# An antibody Fv against a DUF86 domain-containing protein

The starting design was an antibody Fv that lay across a largely helical surface of its target, a DUF86 domain-containing protein from the Asgard group. Every structure and binding outcome described here was computed, not measured.

Target sequence: MIDQQRLARYKAKMQYIINNLDTAEPLTENPNDIEERALYYCLLTAIESTMDLMAMVIKDKGAIPKGDKTNIEFLKSEGLISSDLAEHLKKCNGLRNVLVHQYNGIDKEIVIESYSDVRETLNEVVNIIGGIIDES

Starting design, numbered sequentially along each chain: VH: QVQLVQSGAEVKKPGASVKVSCKASGYIFKIFNINWVRQAPGQGLEWMGEIKPFRGKTYYDEKFQGRVTMTRDTSISTAYMELSRLRSDDTAVYYCARMVGGGFKSLDYWGQGTTVTVSS VL: DIQMTQSPSFLSASVGDRVTITCRASQSIDSWLAWYQQKPEKAPKRLIYKASNLHSGVPSRFSGSGSGTEFTLTISSLQPEDFATYYCQQLYSRPFTFGQGTKLEIK

Folding the sequences together gives this model.
């Protein structure tokens, strides 16, 4: 059972993800140097917050959340996410790792081209989690 | 509490257009797709199309392509379905319904329906 | 497009009966099928998602089974409130087509 305070935490984090994706969208259009860094931060933040949401769901189902890849596989094994969504989430994790560890080597065109897939992937996860908490 | 509230009944003449609204509350509107389904008197459910409210992307059944337009206004959490060049066989109850994804994929919450009557 | 065919279209049964409604897809939809209940002048209500998962709050006398092309909805002991029209819907690919419906009436 998810109490009202826990529910508010879910909704706040879901809104935070959506706000970062909204902010990122115009930054994909010919960004200057500052806008480029803002784009990277918005995507990094949206991906990390989505991984946090998945960990929250796992905990509320009575399991122990682990690393992001393991958490993705757990949600897939529970039938909560499809194999396709799991693979897209792993790609999002790959992008997050590039954004965190390889600032000097980041190809902004690859990041810009990835935005639509990241948005679709994270929005689908947020949708699934929204459905779960609405049933609680 | 999740709720979808639709606009009131409409009576139209053939050739006119109708625009049905669907106001969502109790959840973050942008994250769930809205489907439109109609039901002619004494008939079954007929899927018309889907809108993704985040960017407004739409998917229509081929039967309605060219006559249906689905839109949304995220600032008031409202989806719209407009059907043009109405015919008598467009007389039906029109429903909006929320699509949940993943392992729960289904229409989990439905509006109350909007009756549209097309008569000469 | 994927065609969904329900059988029977019409079913008459008594309180306490076990009833089974079948839905057949024109091609494999894996398990991406939902069942809905609709009472007169009301919007449909979701009963089952992903072929066999019962929605929270739906009585346990309802169950769903099947995968691929053939699916069933079973009511183990029919109650007065179960007289309604039942629809399947495939969620595998757009357009997300419905079966034509099964009207369940009291005998």
């Amino acid at each position: 059972m998810i109490d009202q305070q826990r529910l508010a935490r879910y909704k706040a984090k879901m809104q935070y993800i959506i706000n970062n994706l909204d902010t990122a969208e115009p930054l994909t259009e010919n960004p200057n140097d500052i806008e480029e860094r803002a784009l990277y931060y918005c995507l990094l933040t949206a991906i990390e917050s989505t991984m946090d949401l998945m960990a929250m769901v796992i905990k509320d189902k009575g399991a122990i959340p682990k690393g992001d890849k393991t958490n993705i596989e757990f949600l897939k094994s529970e039938g909560l996410i499809s194999s396709d969504l799991a693979e897209h989430l792993k790609k999002c994790n790959g992008l997050r790792n590039v954004l965190v560890h390889q600032y000097n080597g980041i190809d902004k065109e690859i990041v810009i081209e990835s935005y639509s897939d990241v948005r679709e992937t994270l929005n689908e996860v947020v949708n699934i989690i929204g459905g779960i908490i609405d049933e609680s | 509490q999740v709720q979808l509230v639709q606009s009131g009944a409409e009576v139209k003449k053939p050739g006119a257009s109708v625009k049905v609204s669907c106001k969502a509350s109790g959840y973050i509107f942008k994250i769930f797709n809205i489907n439109w389904v109609r039901q002619a008197p004494g008939q079954g459910l007929e899927w018309m199309g889907e809108i993704k409210p985040f960017r407004g992307k739409t998917y229509y059944d081929e039967k309605f392509q060219g006559r249906v337009t689905m839109t949304r206004d995220t600032s008031i959490s409202t989806a719209y379905m407009e059907l043009s060049r109405l015919r008598s066989d467009d007389t039906a109850v029109y429903y909006c319904a929320r699509m949940v994804g993943g392992g729960f994929k289904s229409l989990d919450y439905w509006g109350q329906g909007t009756t549209v009557t097309v008569s000469s | 497009d994927i065609q969904m065919t329900q059988s029977p279209s019409f079913l008459s049964a008594s309180v306490g009966d076990r009833v089974t409604i079948t839905c057949r897809a024109s091609q494999s939809i894996d398990s991406w099928l939902a069942w809905y209940q609709q009472k007169p002048e009301k919007a449909p209500k979701r009963l089952i998602y992903k072929a066999s998962n019962l929605h929270s709050g739906v009585p346990s006398r309802f169950s769903g089974s099947g995968s691929g092309t053939e699916f069933t909805l079973t009511i183990s002991s029919l109650q007065p409130e179960d007289f309604a029209t039942y629809y399947c819907q495939q969620l595998y690919s757009r357009p997300f087509t419905f079966g034509q419906g099964t009207k369940l009436e009291i005998k």

Heavy-chain Ile28, Ile31, Phe32, Phe54 and Phe104 rested against the target, while heavy-chain Lys30, Lys52, Arg55 and Arg98 formed salt bridges with target Asp22, Glu120, Glu25 and Asp134, respectively. Light-chain Arg46 and His55 met target Glu135.

## Heavy-chain glycine 103 to serine

The model indicated that mutating heavy-chain glycine 103 to serine left the interface about as strong as before. In CDR-H3, the glycine had grazed target loop residues Gly79 and Leu80. Serine added a hydrogen bond to the Gly79 backbone, perhaps merely replacing one made with water. The starting design remained the running best.

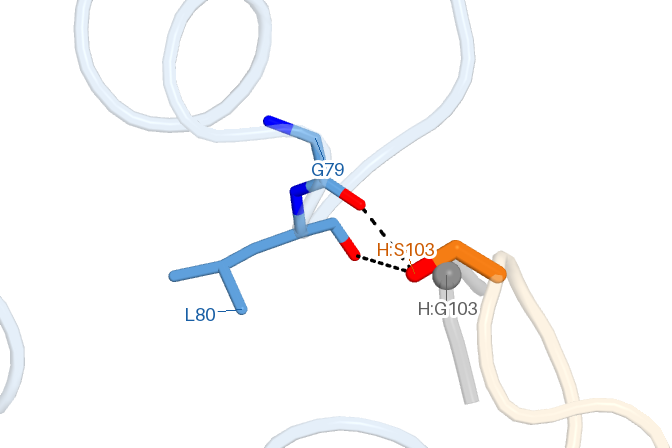
Heavy-chain glycine 103 (gray) to serine (orange), with target Gly79 and Leu80 in blue. Throughout, dashed lines are the polar contacts of just the one model drawn; a bond that most other predictions lack is treated as absent in the text.

## Heavy-chain arginine 98 to serine

Following mutation of heavy-chain arginine 98 to serine, the candidate was predicted to bind far more weakly. This CDR-H3 arginine had paired with target Asp134, and a short, neutral serine cannot make that salt bridge. The candidate could not be placed reliably on the target and was dropped.

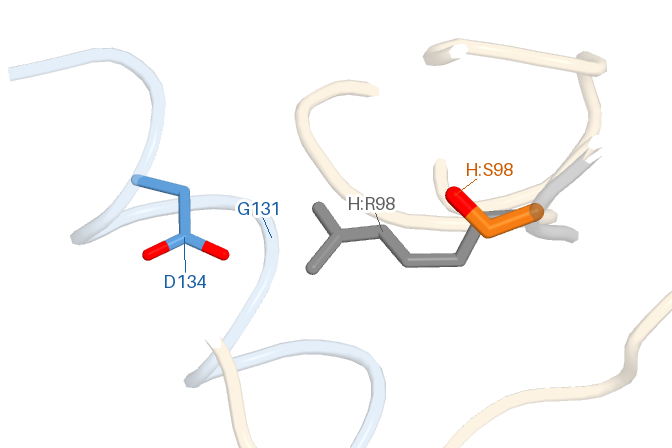
Heavy-chain arginine 98 to serine, overlaid on the earlier design's pose, near target Gly131 and Asp134.

## Heavy-chain lysine 30 to arginine and glycine 103 to aspartate

With heavy-chain lysine 30 to arginine and glycine 103 to aspartate, predicted binding suffered greatly. Arginine could in principle have preserved the CDR-H1 salt bridge to target Asp22, while aspartate brought charge to a position beside target Gly79 and Leu80. No dependable structure emerged, and neither mutation could be blamed alone.

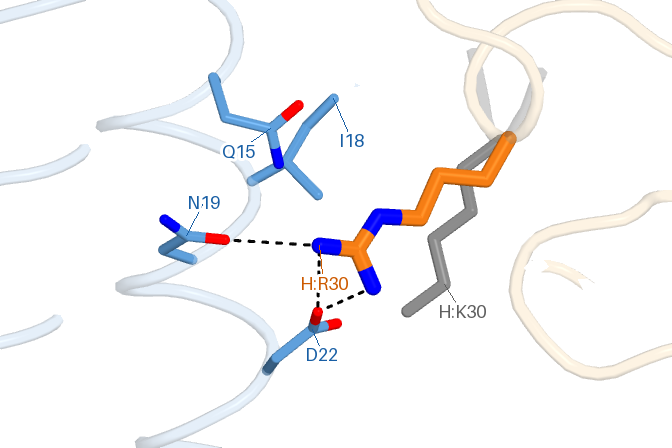
Heavy-chain lysine 30 to arginine, near target Gln15, Ile18, Asn19 and Asp22.

## Heavy-chain phenylalanine 54 to lysine and glycine 102 to leucine

According to the model, heavy-chain phenylalanine 54 to lysine with glycine 102 to leucine greatly weakened the interface. The CDR-H2 phenylalanine had leaned on target Ile18 and Arg119, and the CDR-H3 glycine had brushed target Leu80 and Ile128. Lysine may have repelled Arg119, or leucine may have lacked room, but the new arrangement was too uncertain to tell.

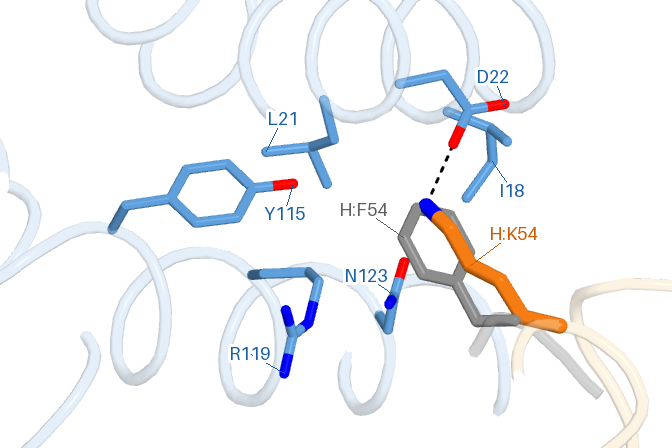
Heavy-chain phenylalanine 54 to lysine, near target Ile18, Asp22, Arg119 and Asn123.

## Heavy-chain phenylalanine 32 to histidine and glycine 102 to valine

After heavy-chain phenylalanine 32 to histidine and glycine 102 to valine, the candidate was expected to bind much more weakly. The CDR-H1 phenylalanine had covered target Asn127, Gly130 and Gly131, a patch that may suit polar histidine less well. The new contacts were unresolved. Both candidates that enlarged heavy-chain Gly102 fared badly, suggesting crowding, although neither isolated that change.

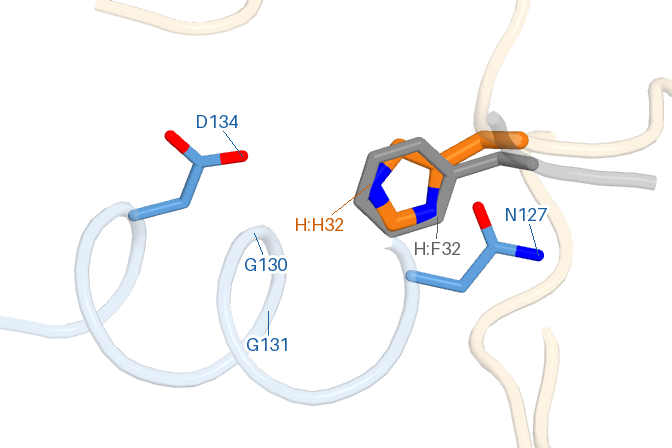
Heavy-chain phenylalanine 32 to histidine, near target Asn127, Gly130, Gly131 and Asp134.

## Heavy-chain tyrosine 27 to lysine and lysine 52 to histidine

As for heavy-chain tyrosine 27 to lysine with lysine 52 to histidine, computed binding fell sharply. The CDR-H1 tyrosine had made no lasting target contact, whereas the CDR-H2 lysine had paired with target Glu120. Histidine, being mostly neutral, would probably forfeit that salt bridge, but no trustworthy structure was obtained. The starting design was still the running best.

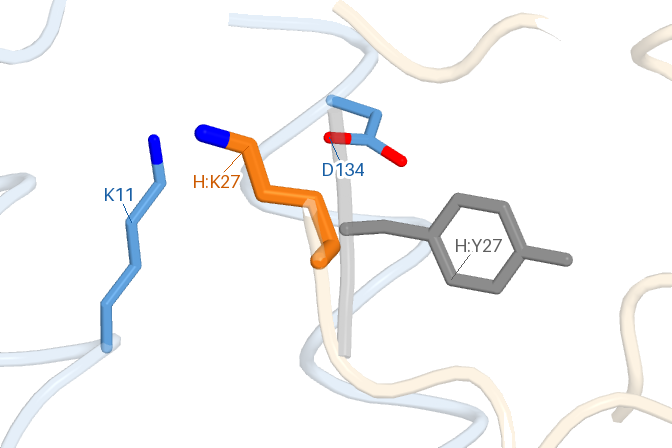
Heavy-chain tyrosine 27 to lysine, near target Lys11 and Asp134.

## Heavy-chain isoleucine 31 to valine

The model indicated that heavy-chain isoleucine 31 to valine greatly strengthened the interface. This CDR-H1 residue kept its contact with target Ile18 and its backbone hydrogen bond to target Asn127, but exchanged target Val126 for Asn123. Heavy-chain Ile28 and Lys30 now also reached target Ile18, while heavy-chain Phe54 left it. Removing one carbon may have let the loop settle more closely against the helices. This candidate became the running best.

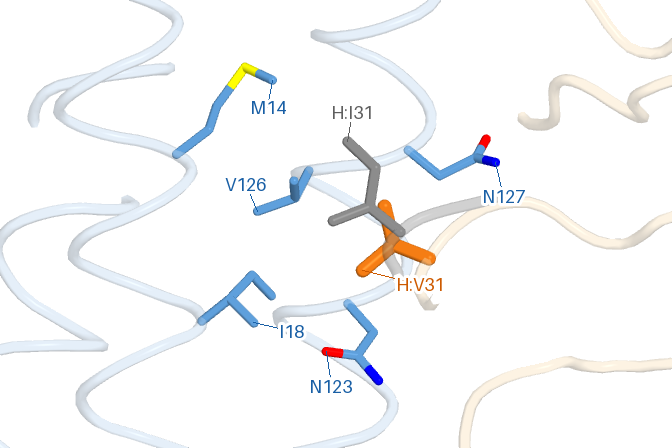
Heavy-chain isoleucine 31 to valine, near target Ile18, Asn123, Val126 and Asn127.

## Heavy-chain tyrosine 27 to arginine

Following heavy-chain tyrosine 27 to arginine, the candidate was predicted to bind far more weakly than the running best. The tyrosine had by now been skimming target Asp134, and arginine skimmed target Gln15 instead. Heavy-chain Val2, Lys30 and Phe32 lost contacts with target Asp134, Ile18 and Gly130, respectively. The ring may have braced CDR-H1, which would also fit the earlier lysine result. Tyrosine stayed.

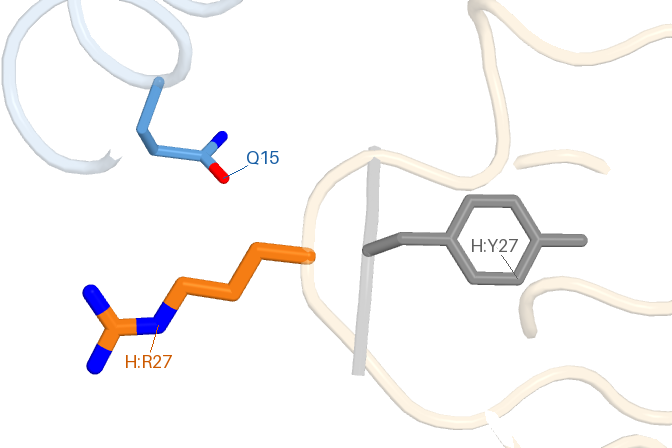
Heavy-chain tyrosine 27 to arginine near target Gln15, with the old binder overlaid on the new pose.

## Heavy-chain phenylalanine 54 to isoleucine and tyrosine 109 to asparagine

With heavy-chain phenylalanine 54 to isoleucine and tyrosine 109 to asparagine, modelled binding suffered. Isoleucine retained the contact with target Arg119 and added target Asn123. In CDR-H3, the shorter asparagine lost tyrosine's hydrogen bond to the target Asp134 backbone. That loss was a plausible but unproven cause, and neither mutation was kept.

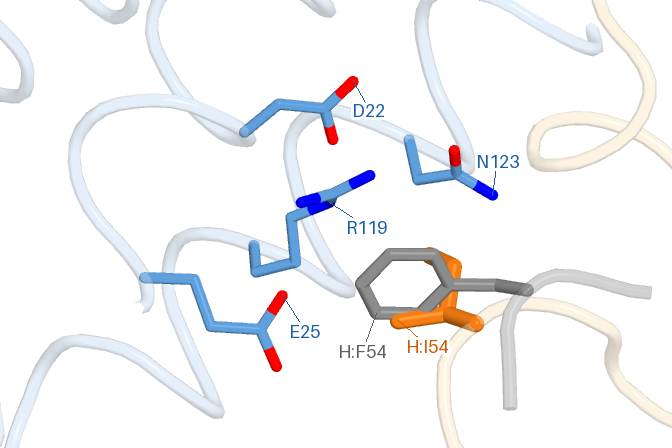
Heavy-chain phenylalanine 54 to isoleucine, near target Asp22, Glu25, Arg119 and Asn123.

## Heavy-chain methionine 99 to leucine

In the model, heavy-chain methionine 99 to leucine left the strength of the interface essentially intact. Both residues bonded to target Asn127 through the CDR-H3 backbone, which may explain the tolerance. Light-chain His55 lost its hydrogen bond to target Glu135 without evident cost. The running best kept methionine.

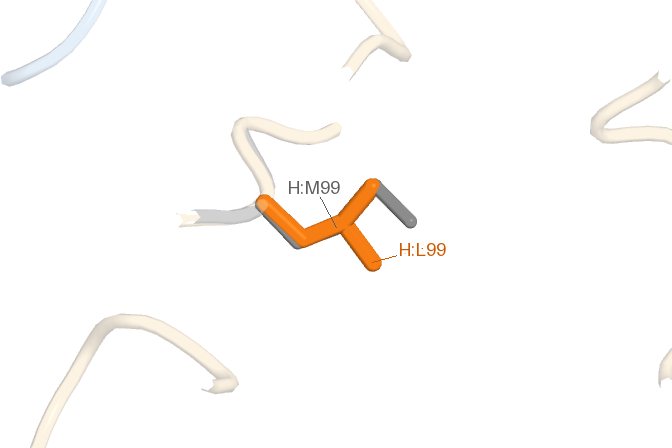
Heavy-chain methionine 99 to leucine, with no target residue near enough to show.

## Heavy-chain phenylalanine 54 to aspartate

After heavy-chain phenylalanine 54 to aspartate, the candidate was expected to bind more strongly. Where the ring had simply rested against target Arg119, the carboxylate formed a salt bridge with it and a hydrogen bond to target Asn123. Complementary charge, which neither lysine nor isoleucine had offered, probably explained the gain, even though heavy-chain Arg55 now lay near the same positive target residue. This candidate became the running best.

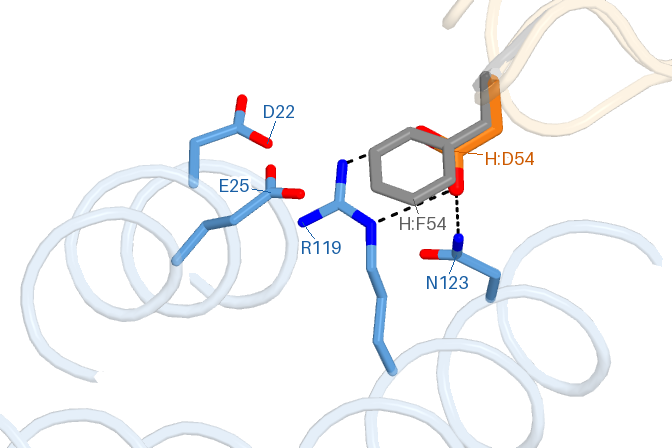
Heavy-chain phenylalanine 54 to aspartate, near target Asp22, Glu25, Arg119 and Asn123.

## Heavy-chain glycine 103 to glutamate

As for heavy-chain glycine 103 to glutamate, predicted binding declined. In the running best, the glycine shared a backbone-to-backbone hydrogen bond with target Leu80. Glutamate instead lay against target Gly79 and Leu80, and heavy-chain Met99 lost its bond to target Asn127. Given the serine and aspartate results, this position seemed to prefer small, uncharged residues. Glycine stayed.

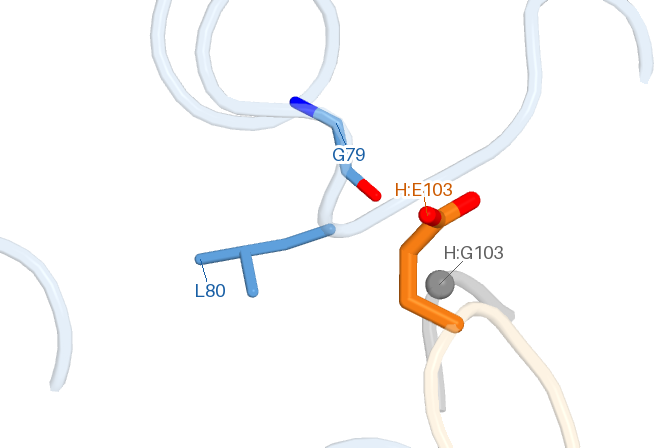
Heavy-chain glycine 103 to glutamate, near target Gly79 and Leu80.

## Heavy-chain arginine 98 to glycine

According to the model, heavy-chain arginine 98 to glycine greatly weakened the interface. The salt bridge to target Asp134 vanished, and heavy-chain Phe32 lost contact with target Asn127 and Gly130. A new hydrogen bond from heavy-chain Tyr109 to target Asp134 did not compensate. Together with the serine result, this suggested that the arginine was an anchor, and it was retained.

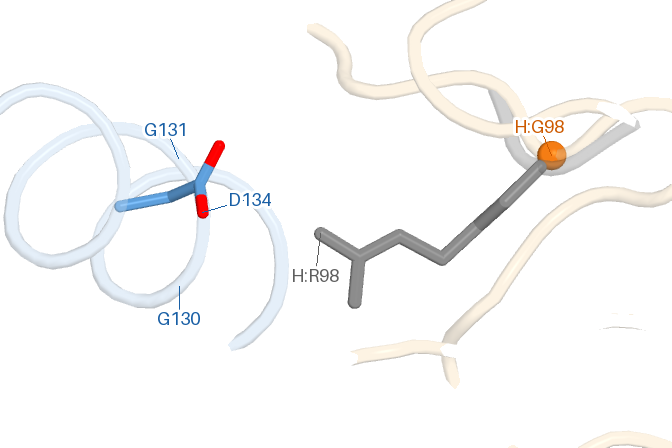
Heavy-chain arginine 98 to glycine, near target Gly130, Gly131 and Asp134.

## Heavy-chain glycine 101 to lysine and light-chain tyrosine 49 to serine

Following heavy-chain glycine 101 to lysine and light-chain tyrosine 49 to serine, the candidate was predicted to bind more strongly. The CDR-H3 lysine preserved glycine's backbone hydrogen bond to target Asn127 and lay along target Glu124 and Asn127, without forming a salt bridge. The framework tyrosine had only brushed target Glu135, and serine made no lasting contact.

Elsewhere, the backbones of heavy-chain Gly26 and light-chain Ser56 gained hydrogen bonds to target Lys11 and Glu135, respectively. The added contacts may have helped, but the credit could not be divided. Both mutations were carried forward.

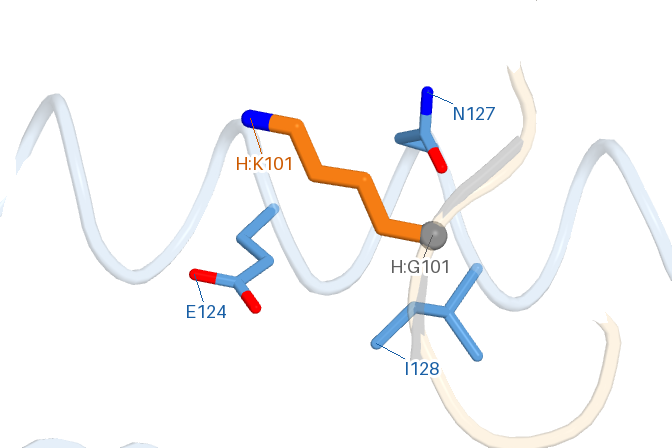
Heavy-chain glycine 101 to lysine, near target Glu124, Asn127 and Ile128.

## The resulting design

The overall best combined heavy-chain isoleucine 31 to valine, phenylalanine 54 to aspartate and glycine 101 to lysine with light-chain tyrosine 49 to serine. It was predicted to bind far better than the starting design, and its interface was modelled with confidence.

Final design: VH: QVQLVQSGAEVKKPGASVKVSCKASGYIFKVFNINWVRQAPGQGLEWMGEIKPDRGKTYYDEKFQGRVTMTRDTSISTAYMELSRLRSDDTAVYYCARMVKGGFKSLDYWGQGTTVTVSS VL: DIQMTQSPSFLSASVGDRVTITCRASQSIDSWLAWYQQKPEKAPKRLISKASNLHSGVPSRFSGSGSGTEFTLTISSLQPEDFATYYCQQLYSRPFTFGQGTKLEIK

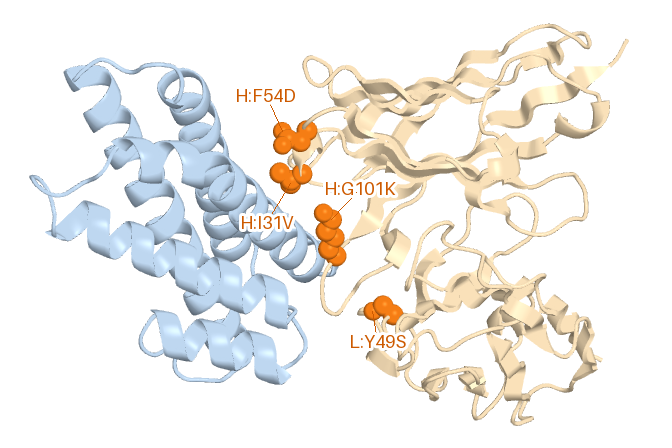
The final complex, with the target pale blue, the binder pale orange and the side chains that differ from the start as orange spheres.

## What the target wanted from a binder

On the heavy chain, the predictions favored arginine at 98 opposite target Asp134, aspartate at 54 opposite target Arg119, and a compact valine at 31 against target Ile18. Heavy-chain Ile28, Phe32 and Phe104 supplied nonpolar contact, and heavy-chain Lys30 and Arg55 paired with target Asp22 and Glu25. The backbones of heavy-chain residues 31, 99 and 101 held target Asn127, while light-chain His55 and Ser56 held target Glu135. Heavy-chain Lys101 and light-chain Ser49 were favored as a pair.

The predictions argued against removing heavy-chain Arg98, replacing heavy-chain Tyr27 with a basic residue, or placing an acid at heavy-chain position 103. Less certainly, since these changes came only in pairs, they also disfavored enlarging heavy-chain Gly102 or giving up the aromatic side chains of heavy-chain Phe32 and Tyr109.